The site on this bacterial DUF1905 domain-containing protein poses a problem of fit: a binder must cover aromatic side chains spread over strands and loops while accommodating the backbone groups and positive charges beside them. Here the binder is a nanobody. All structures and binding effects are computed, not measured, and may be mistaken.

Target: MKPKTYTFKAKLWIYPGNTAWHFVTINKVLAKKINDDRMEPRGGWGSIPMTVSVGDTVWDTSIFWSKDGTFLLPIKNEVRKKEGIYADDTVHVTLATRHR

Starting nanobody: QVQLVESGGGVVQTGDSLMLSCTVSGHTSSIAAVGWFRQTPRKQREFVAAIHVILDSTIYGNSVKGRFTVSRDNAKNMVYLRMNSLKPEDTAVYFCAVLTEFTDREVNPELYNYWGQGTQVTVSS

Predicted starting complex, target first:
């Protein structure tokens, strides 16, 4: 089966509290589609493995299910520095499904 | 820069309950999850349970699911492992450990950045 891809824009946000964790949120509509399209059960922490592209950076990670019916995608510091993206920026994201 | 101290271990009988505590101190702002592992002589560390402090969710190993509960008290920087219906097979040294990265491979002890010293739990027949 060929990988499925999804492209969206989302605001980069910082987790409130004592951590500097940065996320983009995959909205409920797209999250439902991704969840329904999945080729295998979600893994630990409700995860689905993805290859992610932002700008010129491509990396393998997972998206994580949230109680709100969305997925969260962490954007690590290495990617943010390379791509020059900061909190409140709109980020153009491409996800491609991959096997675990 | 994160220190972990387990407490609450001891000797109990089959069927008893026991609660372990993990006190977490130092630079706690980078913590993503706290996990519990256990080890017996001649065996590798076994994943027991974890709580993700960002996702506010828990995961359990198959051998303890339904019997053990992991929880936290953020105000006290404490994580707890409540162990019910204990069996001799639960006898082990129990360790708490911290993940500082977002991962879906939480059962892999090699990904945990900081470890406690361990506390012995012994379950008699």
């Amino acid at each position: 089966m060929k990988p499925k891809t999804y492209t969206f824009k989302a605001k980069l946000w910082i987790y409130p509290g004592n951590t500097a964790w940065h996320f983009v949120t995959i909205n409920k509509v797209l999250a439902k589609k991704i969840n329904d399209d999945r080729m295998e059960p979600r893994g630990g922490w409700g995860s689905i493995p993805m290859t992610v592209s932002v700008g010129d950076t491509v990396w393998d990670t997972s998206i994580f299910w949230s109680k709100d019916g969305t997925f969260l995608l962490p954007i690590k510091n290495e990617v943010r520095k390379k791509e020059g993206i900061y909190a409140d920026d709109t980020v153009h994201v491409t996800l491609a499904t991959r096997h675990r | 820069q994160v220190q972990l101290v387990e407490s609450g271990g001891g000797v109990v009988q089959t069927g008893d309950s026991l609660m372990l505590s993990c006190t977490v101190s130092g630079h706690t702002s980078s913590i993503a999850a706290v996990g519990w592992f256990r080890q017996t002589p001649r065996k590798q560390r076994e994943f027991v349970a974890a709580i993700h402090v960002i996702l506010d969710s828990t995961i359990y190993g198959n051998s303890v699911k339904g019997r053990f509960t992991v929880s936290r008290d953020n105000a006290k920087n404490m994580v707890y492992l409540r162990m019910n219906s204990l069996k001799p097979e639960d006898t082990a040294v129990y360790f708490c450990a911290v993940l500082t990265e977002f991962t879906d491979r939480e059962v892999n002890p090699e990904l945990y950045n900081y470890w406690g010293q361990g506390t012995q739990v012994t379950v008699s027949s």

Numbering is sequential along each chain, with no antibody scheme. At the start, binder A50, H52, L55, I59 and E106 gather around target W45, while binder I54 and F102 share target W21 and F23. Binder D56 and D104 form salt bridges with target K67 and R100, respectively. Each trial alters the best design so far, the incumbent, and is judged against it.

## Trial 1: L55Y

In CDR2, L55 rests against target W45, F64 and L72. Its replacement by tyrosine is predicted to diminish binding. No reliable pose emerges, but a rigid phenol may fit poorly where the smaller leucine sits.

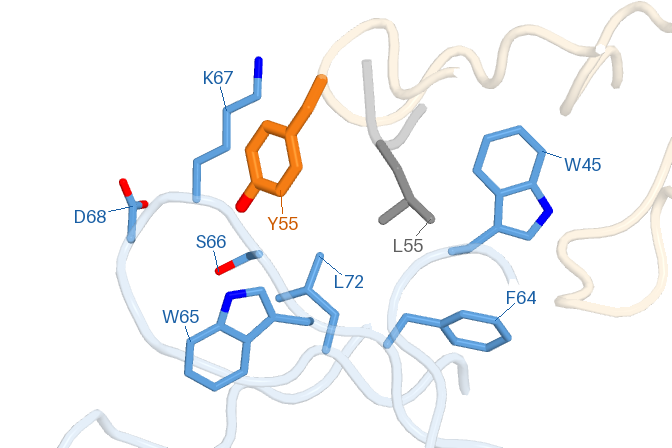
L55Y laid onto the earlier pose, with the old side chain gray, the new orange, and target residues including W45, F64 and L72 blue. Dashes in these pictures mark polar contacts in a single prediction; the description keeps to bonds found in a majority of the models.

## Trial 2: S29K

S29K lengthens a CDR1 residue that lies against target N18. The predicted effect is neutral, and the incumbent stays. Lysine only grazes N18, apparently finding no partner for its charge.

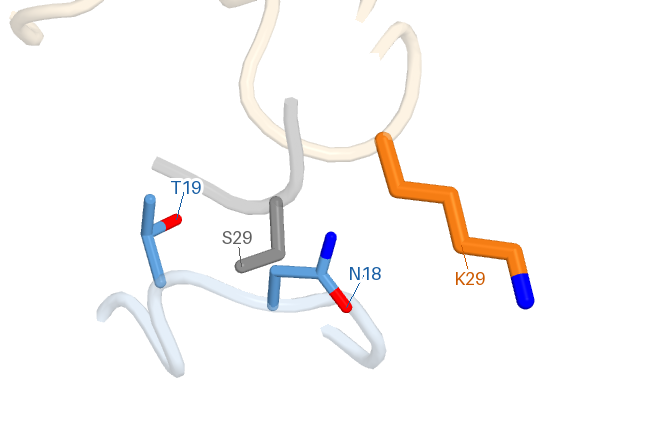
S29K beside target N18 and T19.

## Trial 3: A50I+I54V+I59L+F102M

Binder A50 and I59 contact target W45, and binder I54 meets target Y15, W21 and F23. In CDR3, F102 touches target W21, F23, F64 and P74. The combination underperforms in silico. Its pose is uncertain and no single replacement can be blamed, though the result suggests that hydrophobicity without the matching shape is insufficient.

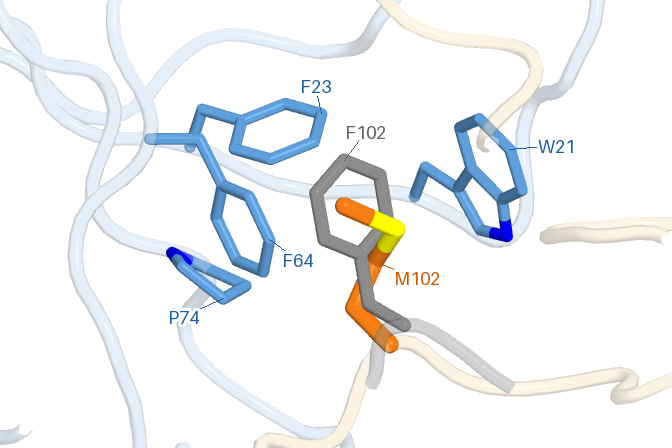
F102M among target W21, F23, F64 and P74.

## Trial 4: S57K+T100R+R105E+V107E

Binder S57 and T100 brush target W45 and W21, respectively, while binder R105 and V107 have no steady partners. The predicted effect is strongly negative. The variant has no dependable pose. New charges near the tryptophans may be costly, but the replacements cannot be separated.

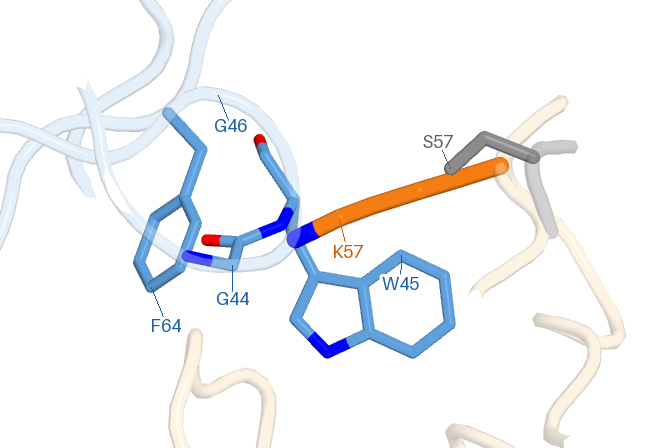
S57K laid onto the earlier pose, near target G44, W45, G46 and F64.

## Trial 5: I54F

I54F enlarges the CDR2 side chain nestled against target Y15, W21 and F23. This is predicted to diminish binding, and the pose becomes uncertain. Aromatic neighbours do not necessarily welcome another ring, and the space may suit branched isoleucine better.

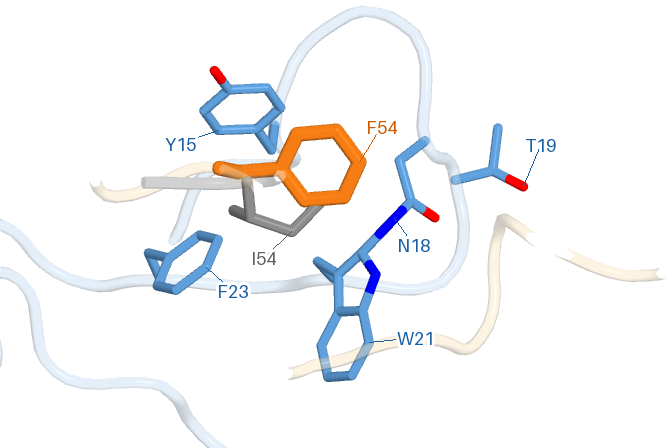
I54F with target Y15, W21 and F23.

## Trial 6: S57I+I59Y+F102L+E106P

Target W45 is grazed by binder S57 and contacted by binder I59 and E106, the last also through a hydrogen bond. Binder F102 lies against target W21, F23, F64 and P74. In silico, the variant underperforms. With no trustworthy pose, the lost phenyl ring and proline's restriction of CDR3 are only candidate causes.

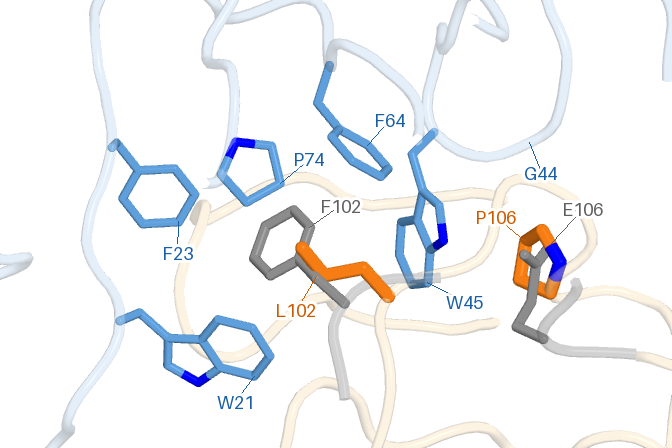
F102L+E106P with target W21, F23, W45 and F64.

## Trial 7: H52I

H52I replaces a CDR2 histidine that leans on target W45. The change is predicted to diminish binding sharply. No pose is convincing, but a flat, polar imidazole plausibly fits beside the indole in a way that isoleucine cannot.

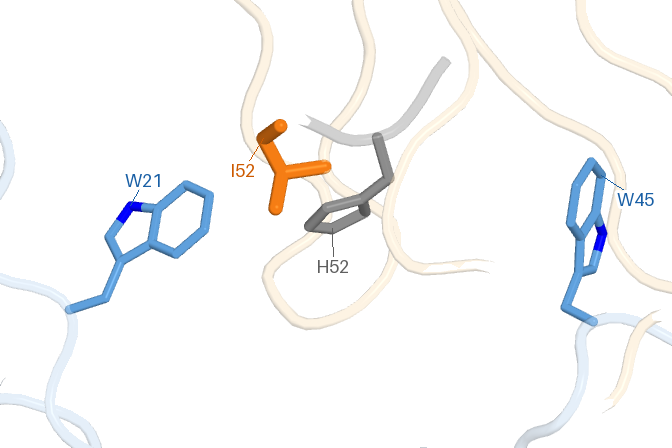
H52I near target W21 and W45.

## Trial 8: S30G+I31L+R105E+E106F

In CDR1, S30 skims target W21, and I31 skims target T19 and W21. In CDR3, R105 has no steady contact, while E106 touches and hydrogen-bonds to target W45. The predicted effect is positive, and all four replacements enter the incumbent.

The binder's G30 backbone now hydrogen-bonds to target W21 and the target T19 backbone, and its L31 backbone also bonds to W21. Binder F106 covers target G44 and W45, while E105 remains unengaged. Elsewhere, binder D104 gains a hydrogen bond to target S47, and binder S29 loosens from target N18. Glycine's flexibility and the added aromatic surface could both help, but neither is tested alone here.

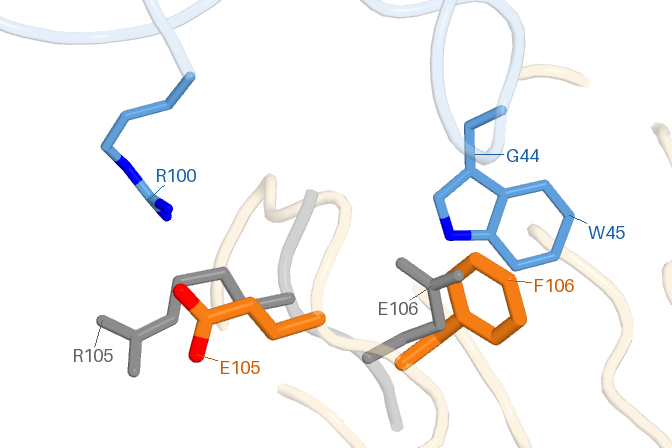
R105E+E106F with target G44, W45 and R100.

## Trial 9: F106L

F106L removes the ring lying on target G44 and W45. The variant underperforms the new incumbent in silico. Leucine keeps W45 but misses G44, and the CDR1 backbone bonds to target T19 and W21 disappear. A broad, flat side chain may help seat the whole binder.

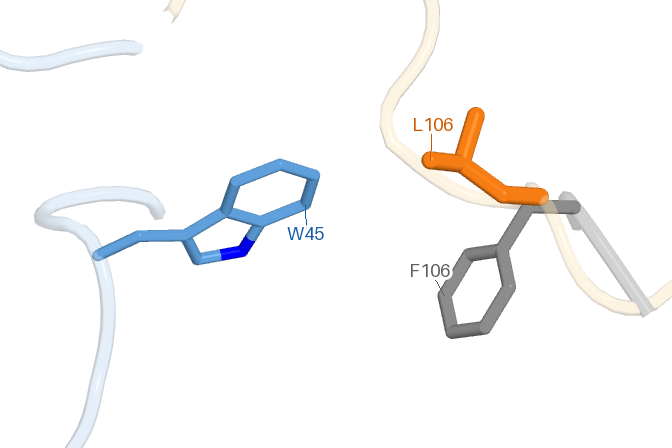
F106L at target W45, with the old binder laid onto the new pose.

## Trial 10: S57D

In the incumbent, S57 of CDR2 sits against target W45. With aspartate there, the predicted effect is strongly negative. No reliable pose results, but the cost of stripping water from a carboxylate beside an indole is a plausible cause.

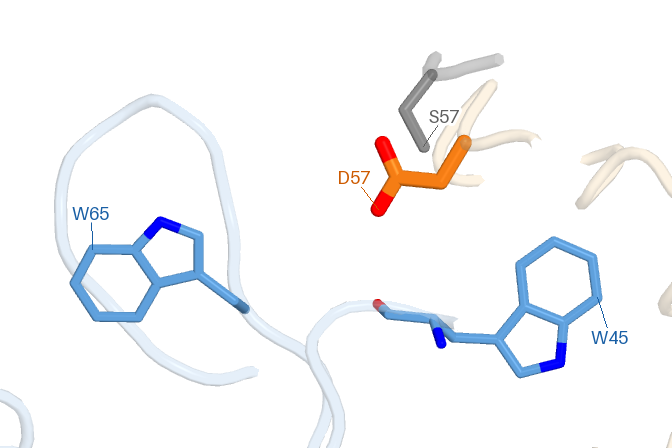
S57D near target W45 and W65.

## Trial 11: T28D

T28D replaces a CDR1 threonine that hydrogen-bonds to target N18. It is predicted to diminish binding. Aspartate finds no steady partner, binder G30 loses its backbone bonds, and binder L55 leaves target W45. New contacts from binder H52 to target F64 and binder I54 to target Y15 apparently fail to offset the disturbed CDR1.

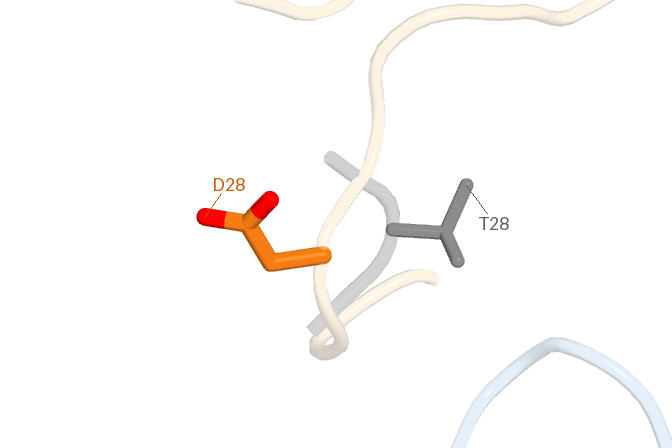
T28D, with the old binder laid onto the new pose and no target residue close enough to draw.

## Trial 12: S29L

Binder S29 now only brushes target N18, T19 and A20. Leucine in its place outperforms serine in silico and is carried forward. It touches the same residues just as lightly, so the contacts do not explain the gain.

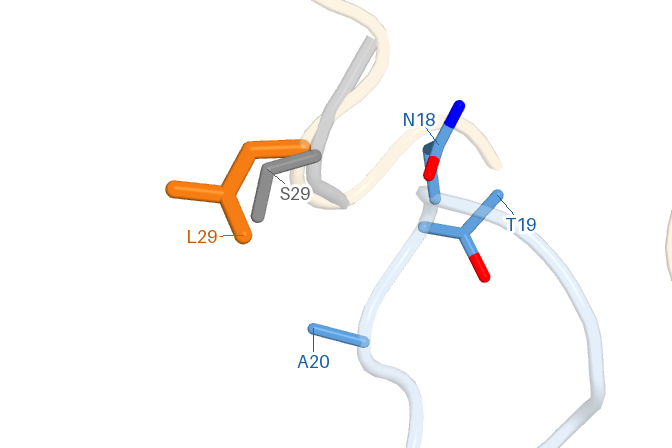
S29L beside target N18, T19 and A20.

## Trial 13: L31Q

L31Q alters a CDR1 residue whose backbone bonds to target W21. The predicted effect is negative. The backbones of binder Q31 and G30 now bond to target N18, and binder L29 meets target A20, but target T19 loses its contacts with binder G30 and I54. Leucine may matter indirectly, by positioning the loop.

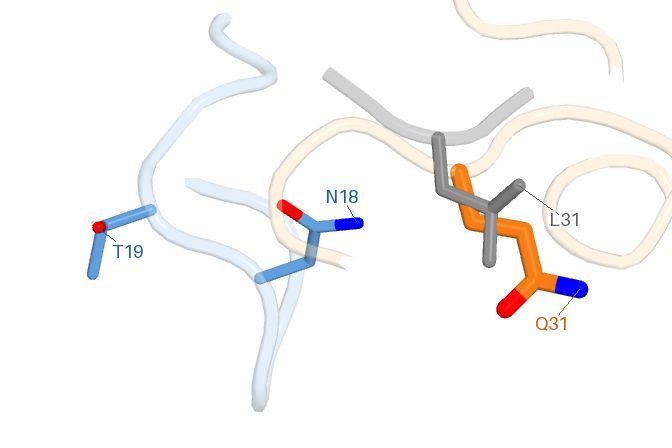
L31Q near target N18 and T19.

## Trial 14: T28S+G30F+S57N+D104N

Binder T28 grazes target N18 and T19, and binder G30 bonds to target T19 and W21. Binder S57 touches target W45, while binder D104 bonds to target S47 and pairs with target R100. Together, the replacements underperform badly in silico and leave no credible pose. Crowding at the glycine position and loss of the salt bridge are possible causes, neither isolated.

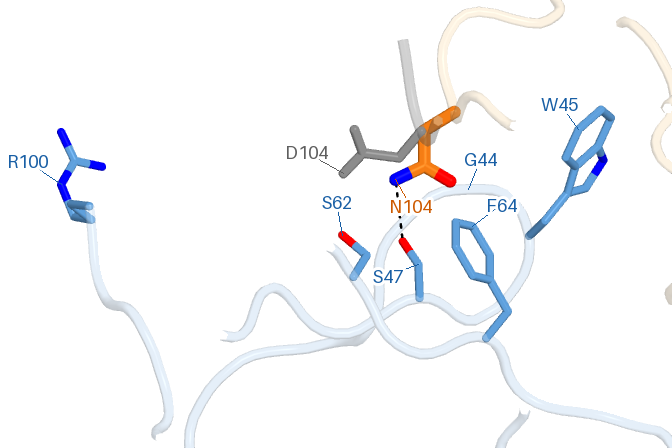
D104N among target S47, S62, F64 and R100.

## Trial 15: I51E

I51 of CDR2 makes only glancing contact with target W45. Glutamate here is predicted to diminish binding. The local contact is unchanged, yet binder G30 trades its bonds to target T19 and W21 for one to N18, and binder I54 leaves T19. Isoleucine may support the nanobody's own fold, and through it the loops.

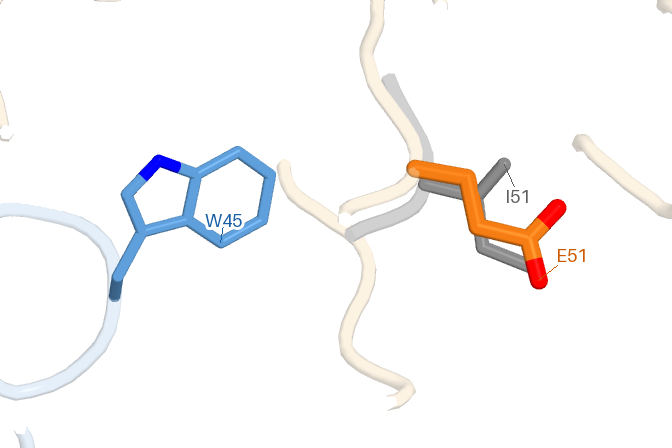
I51E near target W45.

## Trial 16: T103I

T103I changes a CDR3 residue whose backbone hydrogen-bonds to target W45. The replacement is predicted to boost binding and joins the incumbent. Isoleucine lacks that bond and merely skims target W45 and F64, while neighbouring binder D104 gives up its bond to target S47 and settles against F64. Improved packing of the loop may outweigh the lost hydrogen bonds.

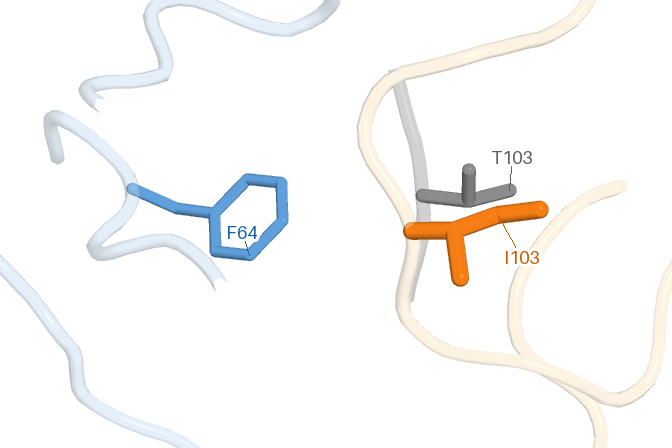
T103I beside target F64.

## Trial 17: L31E

L31E puts a charge on the CDR1 residue that bonds through its backbone to target W21. In silico, it underperforms by a wide margin. Glutamate scarcely reaches target N18 and W21, binder G30 loses its backbone bonds, and binder I54 parts from target T19. As with glutamine, a polar side chain seems to displace the loop, and charge may add to the cost.

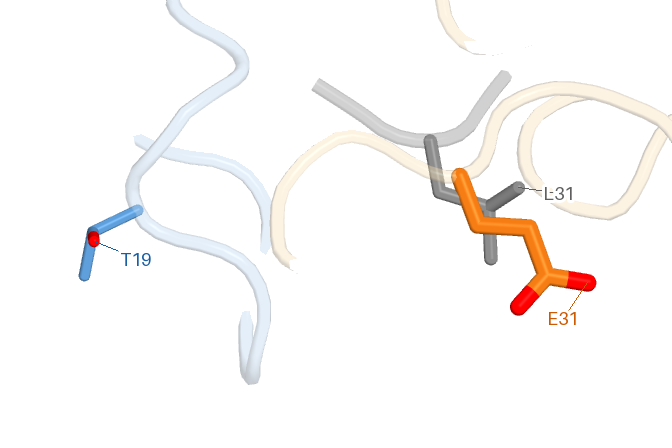
L31E near target T19.

## What the predictions favor

The best design carries S29L+S30G+I31L+T103I+R105E+E106F. It far outperforms the starting nanobody in silico, and its interface is modelled with confidence.

Final nanobody: QVQLVESGGGVVQTGDSLMLSCTVSGHTLGLAAVGWFRQTPRKQREFVAAIHVILDSTIYGNSVKGRFTVSRDNAKNMVYLRMNSLKPEDTAVYFCAVLTEFIDEFVNPELYNYWGQGTQVTVSS

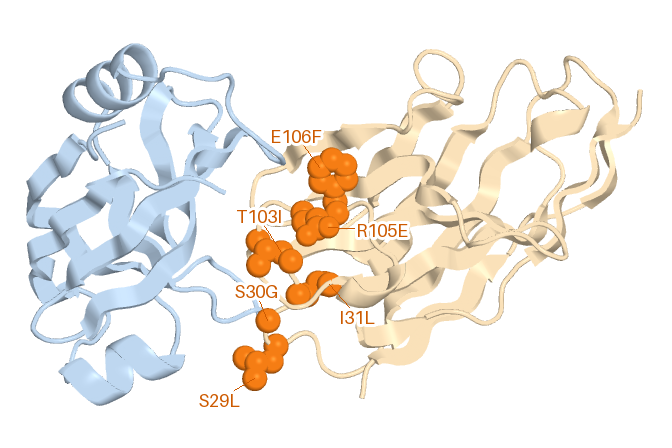
The final complex, with the target pale blue, the binder pale orange and side chains that differ from the start as orange spheres.

The predictions favor closely fitted cover for the target's aromatic residues. Target W45 is surrounded by the binder's small A50, aliphatic L55 and I59, and flat H52 and F106. Binder I54 and F102 cover target W21 and F23, and binder D104 supplies a carboxylate for target R100. Single replacements support the choices at binder positions 52, 54, 55 and 106, whereas the others rest on contacts and combined changes.

In CDR1, the favored arrangement is glycine at 30 between leucines, presenting backbone groups to target T19 and W21. In CDR3, isoleucine is preferred to threonine at 103 despite little direct contact. The binder changes to avoid are aromatic enlargement at 54 or 55, aliphatic substitutes for the rings at 52 or 106, polar side chains at 31, and carboxylates at 28, 51 or especially 57.